The target was a protein-tyrosine phosphatase from Hydrogenispora ethanolica: MIQKVLFICTGNTCRSPMAEAMFRKMILEETASATDTMEVVSAGIATIDGTGASSHAIAVMEAAGIDLRGHRSRQVTPELLNSADLVLTMTRDQKAILIQMFPSAGKRIFTLAEFAGMSEPQAGAEETGPFLGLDIIDPFGLGMDAYRDCADQIKKYLSQVVRLLKTASDNPESVD

The starting design was a 63-residue minibinder: SRERRFARRLARLVWRQVERHIAEHGSISRERAERHVESVSRYMRSPEIREELRRDVEEALRQ

Here is the predicted structure of the unmutated complex.
């Protein structure tokens, strides 16, 4: 049973805070149960604790009705990573680095795009355009439109993840 | 070696974070730069590579 999801990017100020916040909102909207709320967190591979989300990420999330101003960055730790049932990175490079940092956790670490694709039969070949690989590109320095596109891409993947996790919850481990 | 390549990847990530801070704020304090280096130090097994990272960050502080 997946009860804790950890989103990872490098700095935990742009992509992973947006993913965390959007996913938390989706999970609350999709589940009627208030007793065992799925825990959603995020962290960075190479960052320091206590930095707020970037101003562009805050603005994009505000337009979606999400207040990201309370976000504070955190460096991934063995304790945090080991506590998560599912770890979702923004890029393949981040996945590879994280697996080398935490070898025993490798089977729980996926890119967001990779994991989302497990809910779609052959869906990814031509649907993403600029995201032809499995990476969600860092929007830093590329302007507000890049942050919007990044958030939209993340949101599409998260919708697929919610569907996948709901299926698993309806049929936990499926055997017996 | 694989360990050296991994350490260089971590160092590059740290350096990018330091660069972003400088780009956004004009400078970075030594304390903050040291916190960035420390964020990944436990995952670098080679003392030599950890020291390379420290030198690279110090050079960036000099512009």
């Amino acid at each position: 049973m997946i009860q804790k999801v950890l989103f990872i990017c490098t700095g935990n100020t742009c992509r992973s805070p947006m993913a965390e916040a959007m996913f938390r909102k989706m999970i609350l909207e999709e589940t009627a149960s208030a007793t065992d709320t799925m825990e959603v967190v995020s962290a960075g591979i190479a960052t320091i604790d206590g930095t707020g989300a970037s101003s562009h990420a805050i603005a994009v999330m505000e337009a979606a009705g999400i207040d990201l101003r309370g976000h504070r960055s955190r460096q991934v730790t063995p304790e945090l990573l080991n506590s998560a049932d599912l770890v979702l990175t923004m890029t393949r490079d981040q996945k590879a680095i994280l697996i080398q940092m935490f070898p025993s956790a490798g089977k729980r670490i996926f890119t967001l795009a990779e994991f989302a694709g497990m809910s779609e039969p052959q869906a990814g070949a031509e649907e993403t355009g600029p995201f032809l690989g499995l990476d969600i590109i860092d929007p830093f320095g590329l302007g507000m439109d890049a942050y919007r596109d990044c958030a939209d891409q993340i949101k599409k993947y998260l919708s697929q993840v919610v569907r996948l996790l709901k299926t698993a919850s309806d049929n936990p481990e499926s055997v017996d | 070696s694989r360990e050296r390549r991994f350490a260089r990847r971590l160092a590059r990530l740290v350096w990018r974070q330091v660069e972003r801070h400088i780009a956004e704020h004009g400078s970075i304090s030594r304390e903050r730069a040291e916190r960035h280096v420390e964020s990944v130090s436990r995952y670098m097994r080679s003392p030599e590579i950890r020291e390379e990272l420290r030198r690279d960050v110090e050079e960036a502080l000099r512009q």

The site combined a largely hydrophobic patch (target Ile97, Met101 and Phe102), a loop running from Ile45 to Thr51, and further loops bearing Thr10, Asp138 and Phe140. Binder helix 1 stretched from the patch to target Phe140, forming salt bridges with Asp93 and Asp138. Helix 2 followed the target's Ile48 loop and also reached the patch.

All structures and binding outcomes here were computed, and none was measured. Each candidate added binder mutations to the current lead, initially the starting design, and was compared with it.

## Candidate 1: p.Leu13Gln and p.Tyr43Arg

Leu13 in helix 1 lay against target Thr10, Ile45, Ala46 and Ile97, while Tyr43 in helix 2 covered target Met101 and Phe102. The predicted effect of replacing both was strongly unfavorable. The binder could not be placed reliably, so its new contacts were unknown. Polar side chains probably suited these greasy surfaces poorly, since burying them costs hydrogen bonds to water.

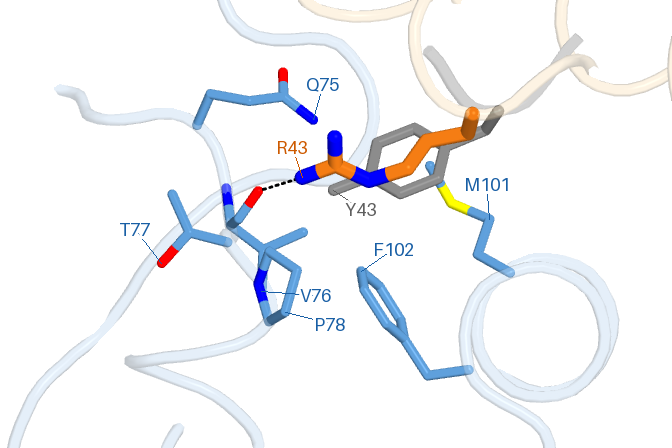
The p.Tyr43Arg mutation near target Met101 and Phe102, with the old side chain gray, the new one orange and target residues blue. Throughout, dashed lines are the polar contacts of just the one model drawn; the text follows the consensus of the predictions, so the two can differ.

## Candidate 2: p.Gln17Lys and p.Glu24Ser

In helix 1, Gln17 touched target Thr10 and Glu24 rested on target Phe140. Together, the changes greatly decreased predicted affinity. Lys17 reached target Thr10 and Gly11, but Ser24 only grazed Phe140, and helix 2 lost two hydrogen bonds to the target. Serine was perhaps too short, although the added positive charge could also have mattered.

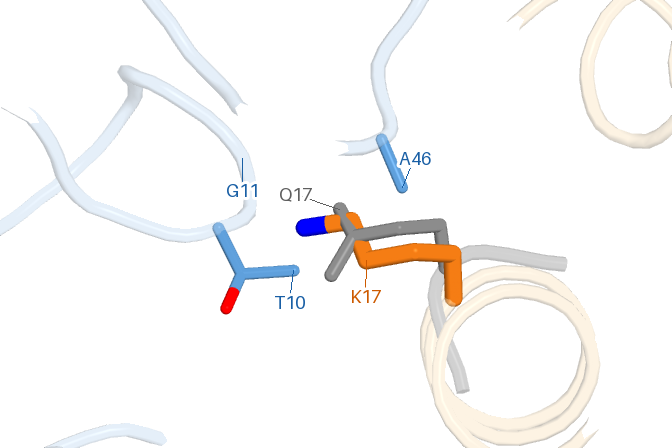
The p.Gln17Lys mutation beside target Thr10, Gly11 and Ala46.

## Candidate 3: p.Leu13Met and p.Tyr43Met

Methionine replaced both Leu13, which spanned target Thr10, Ile45, Ala46 and Ile97, and Tyr43, which lay on target Met101 and Phe102. This variant was modelled as a worse binder than the current lead. Met43 kept both partners, while Met13 lost target Ala46 and binder Arg35 left the target loop. Hydrophobicity alone seemed insufficient, perhaps because flexible methionine costs more to hold in place.

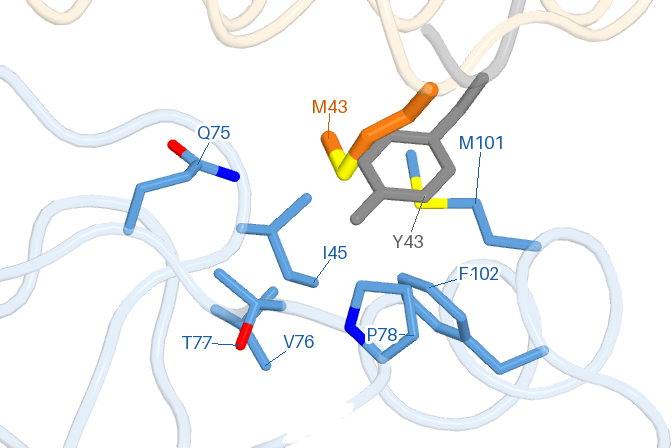
The p.Tyr43Met mutation near target Pro78, Met101 and Phe102.

## Candidate 4: p.Phe6Lys and p.Leu13Val

Phe6 in helix 1 covered target Ile97, Gln100 and Met101, sharing Ile97 with binder Leu13. The computed effect of this pair on binding was highly unfavorable. No dependable bound arrangement emerged. A charge on the hydrophobic patch, a shorter side chain at position 13, or both might have been responsible.

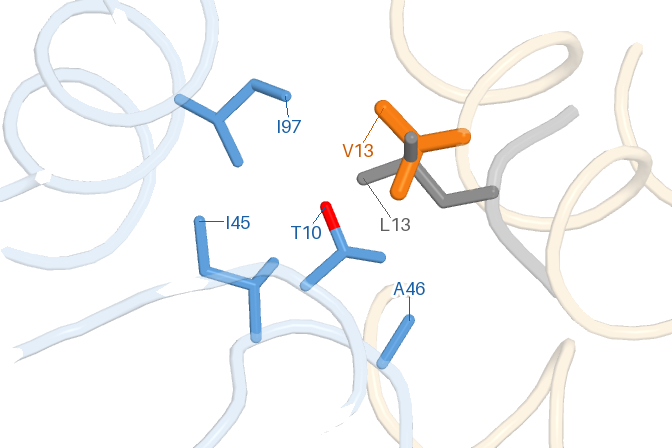
The p.Leu13Val mutation among target Thr10, Ile45, Ala46 and Ile97.

## Candidate 5: p.Gln17Met and p.His36Tyr

Gln17 met target Thr10, and His36 in helix 2 met target Ile48. The changes left predicted affinity about the same and were not kept. Met17 added target Gly11 and Ala46, and Tyr36 added target Thr47, but binder Arg32 and Arg35 lost their hydrogen bonds to the loop. The gains and losses may have cancelled.

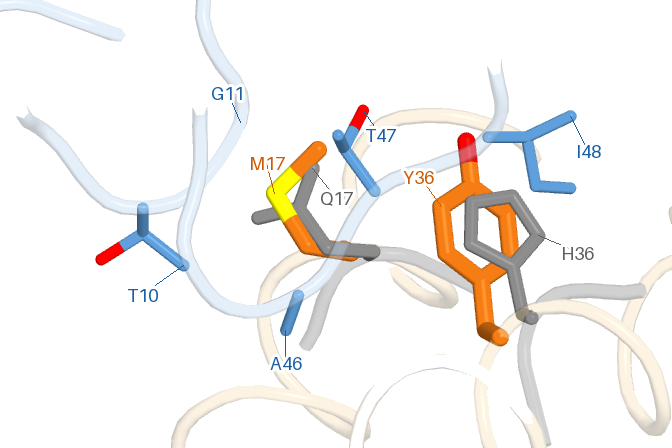
The p.Gln17Met and p.His36Tyr mutations near target Thr10, Thr47 and Ile48.

## Candidate 6: p.Leu13Thr and p.Glu24Gln

Leu13 sat between target Thr10, Ile45, Ala46 and Ile97, and Glu24 leaned on target Phe140. The variant was expected to bind less well than the current lead. Gln24 preserved its contact, whereas Thr13 merely brushed target Thr10 and Ala46. Lost packing at position 13 was the likelier cause, threonine being smaller and more polar than leucine.

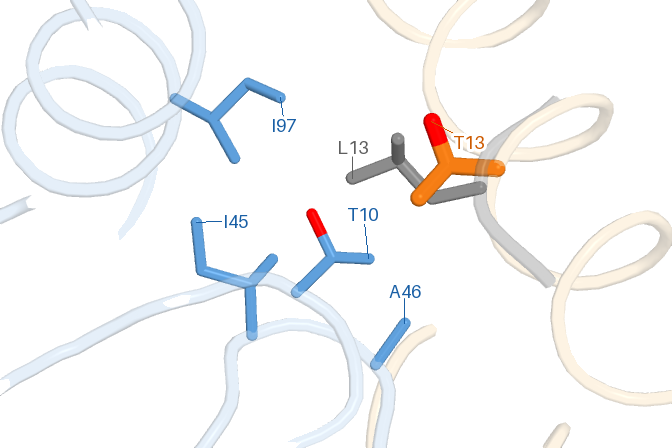
The p.Leu13Thr mutation facing target Thr10, Ile45, Ala46 and Ile97.

## Candidate 7: p.Arg9Phe and p.Leu13Lys

Arg9 in helix 1 formed a salt bridge with target Asp93, one turn from binder Leu13 in its hydrophobic niche. The modelled effect of mutating both was severely unfavorable. Phe9 touched target Asp93 and Ile97 without pairing charges, and Lys13 retained only target Thr10. The exchange probably removed a useful charge and put another where it was poorly accommodated.

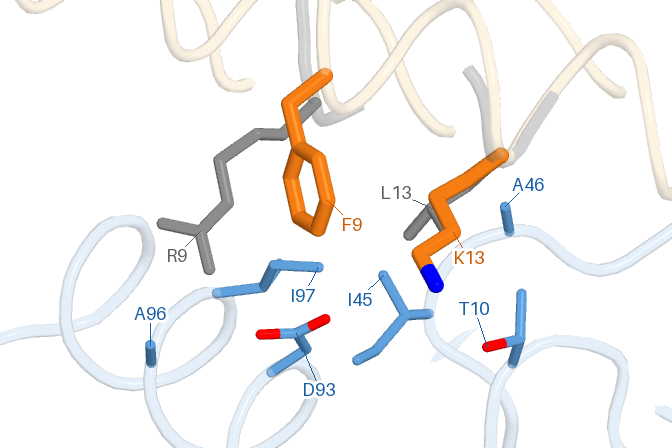
The p.Arg9Phe and p.Leu13Lys mutations near target Thr10, Asp93 and Ile97.

## Candidate 8: p.Leu10Tyr and p.Arg35Gln

Leu10 in helix 1 skimmed target Ile45, Ile97 and Met101. Arg35 in helix 2 lay on target Ile48 and hydrogen-bonded to the Asp49 backbone. The changes sharply lowered computed affinity. Tyr10 pressed more closely on target Ile97 and Met101, while Gln35 kept the Ile48 contact but lost the hydrogen bond. That loss, or crowding by tyrosine, may have outweighed the extra packing.

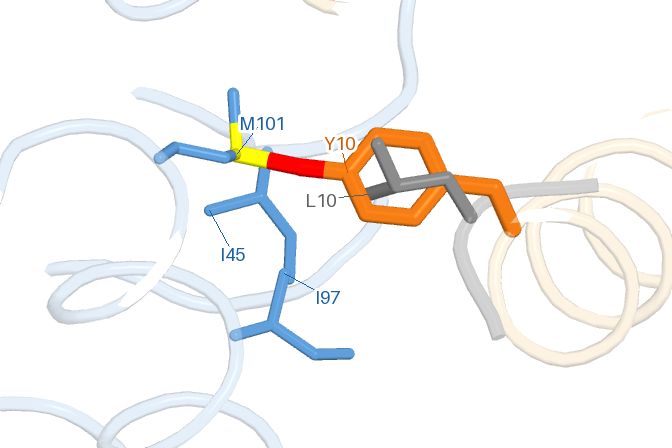
The p.Leu10Tyr mutation beside target Ile45, Ile97 and Met101.

## Candidate 9: p.Phe6Leu and p.Arg20Met

Phe6 contacted target Ile97, Gln100 and Met101, while Arg20, further along helix 1, paired with target Asp138 and lay against Phe140. The variant was a better predicted binder and became the current lead, carrying both mutations forward. Leu6 kept the same partners, and binder Leu10 settled onto target Met101. Met20 retained target Phe140 without the salt bridge. Leucine perhaps let the helix fit the patch better, although neither mutation was tested alone.

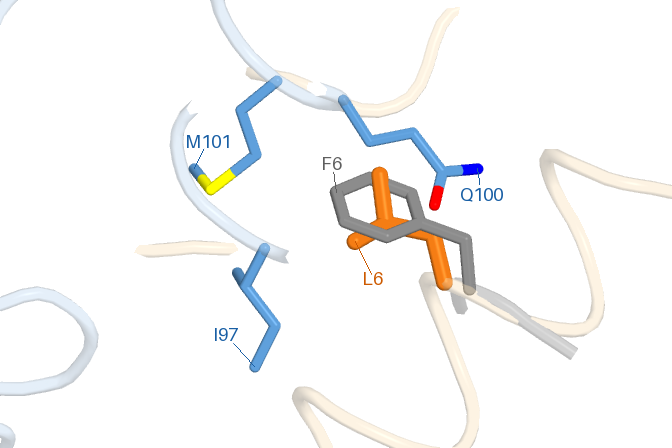
The p.Phe6Leu mutation against target Ile97, Gln100 and Met101.

## Candidate 10: p.Glu3Ala and p.Arg9Ala

Glu3, early in helix 1, scarcely reached target Gln100, and Arg9 engaged target Asp93 and Ile97. The predicted effect on binding was essentially null, and the current lead stayed. Ala3 made no lasting contact, while Ala9 still touched target Ile97. The salt bridge to Asp93 therefore appeared dispensable, at least when binder Glu3 was also removed.

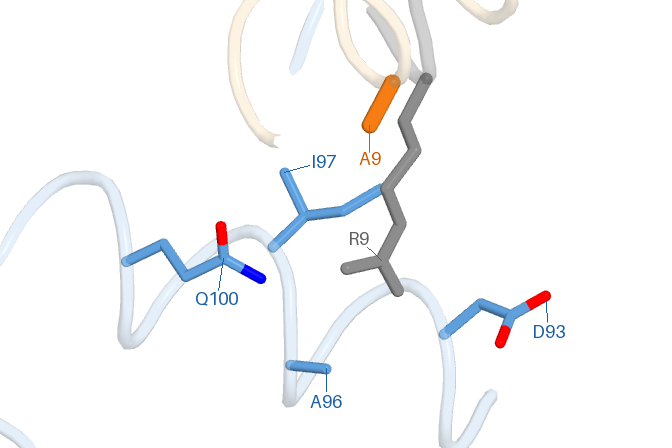
The p.Arg9Ala mutation near target Asp93 and Ile97.

## Candidate 11: p.Leu6Ala and p.Arg9Asn

Leu6 covered target Ile97, Gln100 and Met101, and Arg9 met target Asp93 and Ile97. The changes greatly reduced expected affinity. Ala6 kept only a faint contact with target Gln100, while Asn9 hydrogen-bonded to that residue and touched target Ile97. Since position 9 had tolerated alanine, lost hydrophobic bulk at position 6 was the more plausible cause.

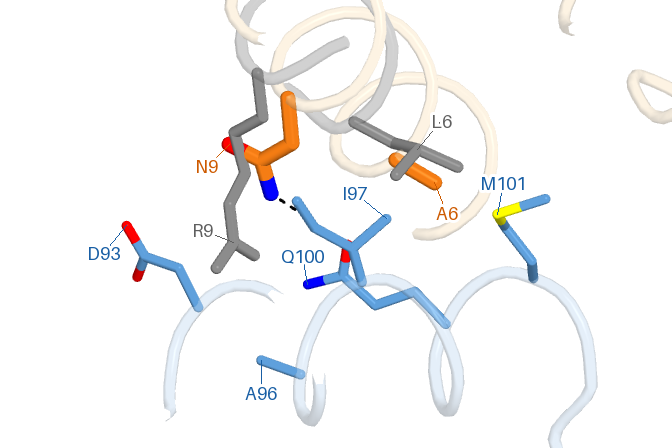
The p.Leu6Ala and p.Arg9Asn mutations near target Asp93, Ile97, Gln100 and Met101.

## Candidate 12: p.Gln17Tyr and p.Ser39Gln

Gln17 touched target Thr10. Ser39 in helix 2 hydrogen-bonded to the backbone of target Thr47 and lay against Gln75. The variant was modelled as a far worse binder than the current lead. Tyr17 turned toward target Thr47, Ile48 and Thr51, Gln39 lost the backbone bond, and binder Arg35 came off the loop. The larger side chains may have disturbed the seating of helix 2.

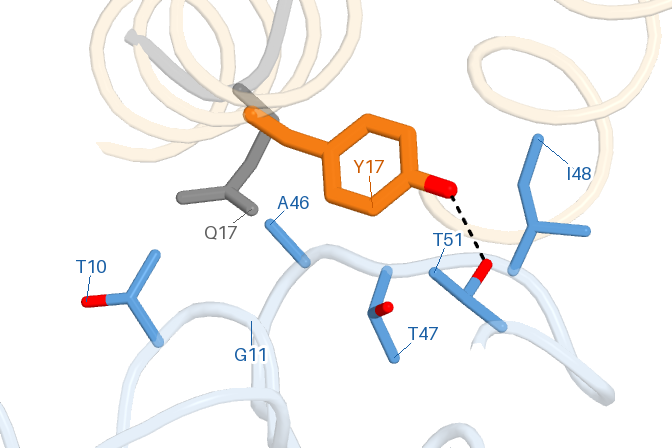
The p.Gln17Tyr mutation among target Thr10, Thr47, Ile48 and Thr51.

## Candidate 13: p.Val18Ile and p.Met20Arg

Val18 in helix 1 had no persistent target partner, and Met20 rested on target Phe140. The computed effect on binding was favorable, so this candidate became the current lead. The restored Arg20 kept that packing and regained the salt bridge to target Asp138, which binder Arg16 gave up. Combining charge pairing with aromatic contact probably helped, although Ile18, still away from the target, might have contributed indirectly.

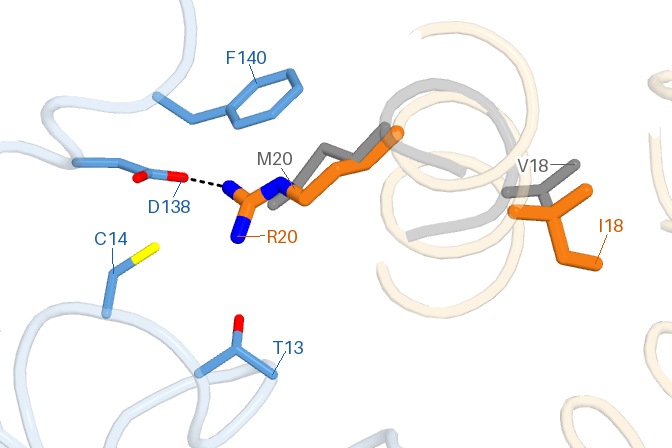
The p.Val18Ile and p.Met20Arg mutations, with target Asp138 and Phe140.

## Candidate 14: p.Arg32Leu and p.His36Met

Arg32 and His36 in helix 2 both contacted target Ile48, and the arginine also hydrogen-bonded to target Thr51. The changes decreased predicted affinity. Both new side chains still met Ile48, but leucine could not supply the hydrogen bond. This loop seemed to need polar partners as well as nonpolar cover.

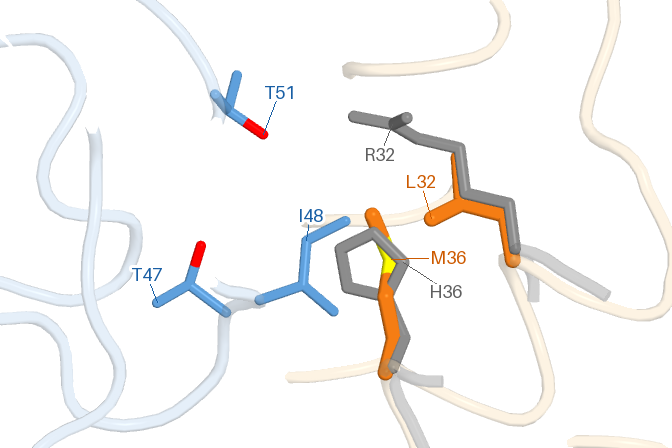
The p.Arg32Leu and p.His36Met mutations beside target Thr47, Ile48 and Thr51.

## Candidate 15: p.Arg16Glu and p.Ile28Val

Neither Arg16 in helix 1 nor Ile28 in the binder's connecting loop touched the target consistently. The variant was a weaker predicted binder than the current lead. Neither replacement made lasting contact, so direct interactions did not explain the result. Elsewhere, binder Glu24, Arg35 and Ser39 lost interactions, possibly through a shift in the binder's position.

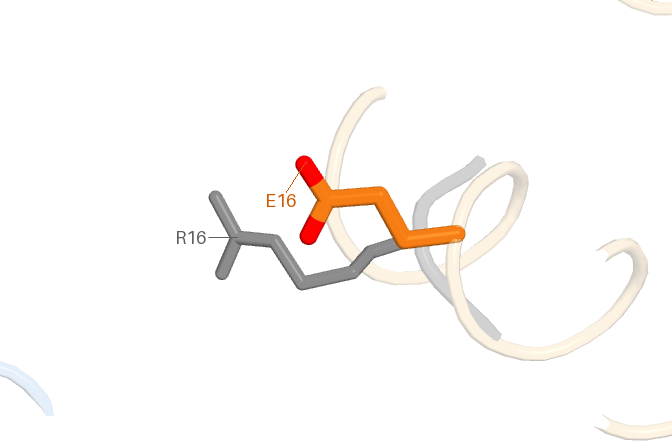
The p.Arg16Glu mutation, with no target residue near enough to show.

## Candidate 16: p.His36Phe and p.Val40Arg

In helix 2, His36 lay on target Ile48 and Val40 on target Ala46. The predicted effect on binding was strongly unfavorable. Phe36 spread across target Ala46 to Ile48, and Arg40 hydrogen-bonded to target Gln75 and the Ile45 backbone. However, binder Leu10, Arg35 and Ser39 lost interactions, suggesting that the added bulk or charge disrupted the surrounding fit.

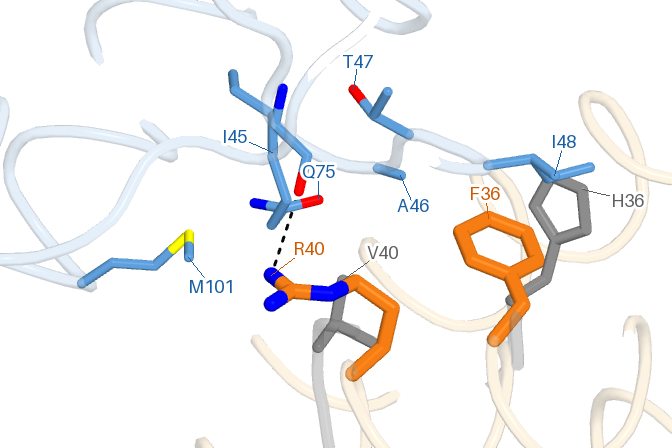
The p.His36Phe and p.Val40Arg mutations near target Ile45, Ala46, Ile48 and Gln75.

## The final design and the target's preferences

Candidate 13 was the best predicted binder overall, differing from the start by p.Phe6Leu and p.Val18Ile: SRERRLARRLARLVWRQIERHIAEHGSISRERAERHVESVSRYMRSPEIREELRRDVEEALRQ

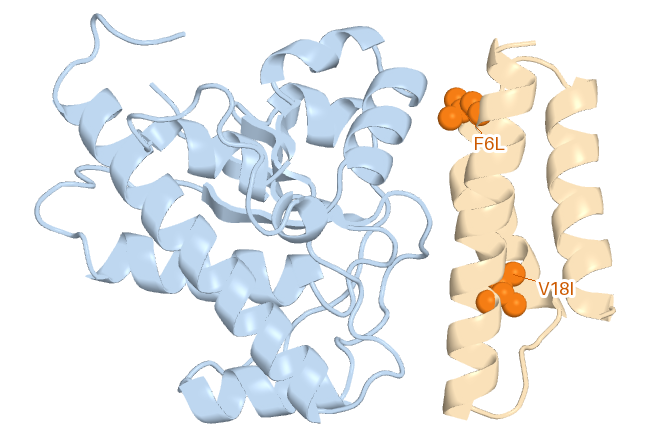
The final complex, with the target pale blue, the binder pale orange and side chains that differ from the start as orange spheres.

The predictions favored a hydrophobic center made of binder Leu6, Leu10, Leu13 and Tyr43 over target Ile97, Met101 and Phe102. Every candidate that replaced Leu13 fared worse, as did those with lysine or alanine at position 6. Because mutations came in pairs, preferences at single positions remained inferences.

Around that center, the models favored arginine at binder position 20 for target Asp138 and Phe140, and a side chain at position 24 long enough to reach Phe140. Along helix 2, they favored the hydrogen-bond donors Arg32, Arg35 and Ser39 for target Thr51 and the Asp49 and Thr47 backbones, with a ring at binder position 36 and compact Val40 beside them. Binder positions 3 and 9 tolerated alanine.

The predictions argued against shrinking the central leucines, placing charges on the hydrophobic patch, enlarging positions 39 and 40, or giving up hydrogen bonds to the target loop for extra packing.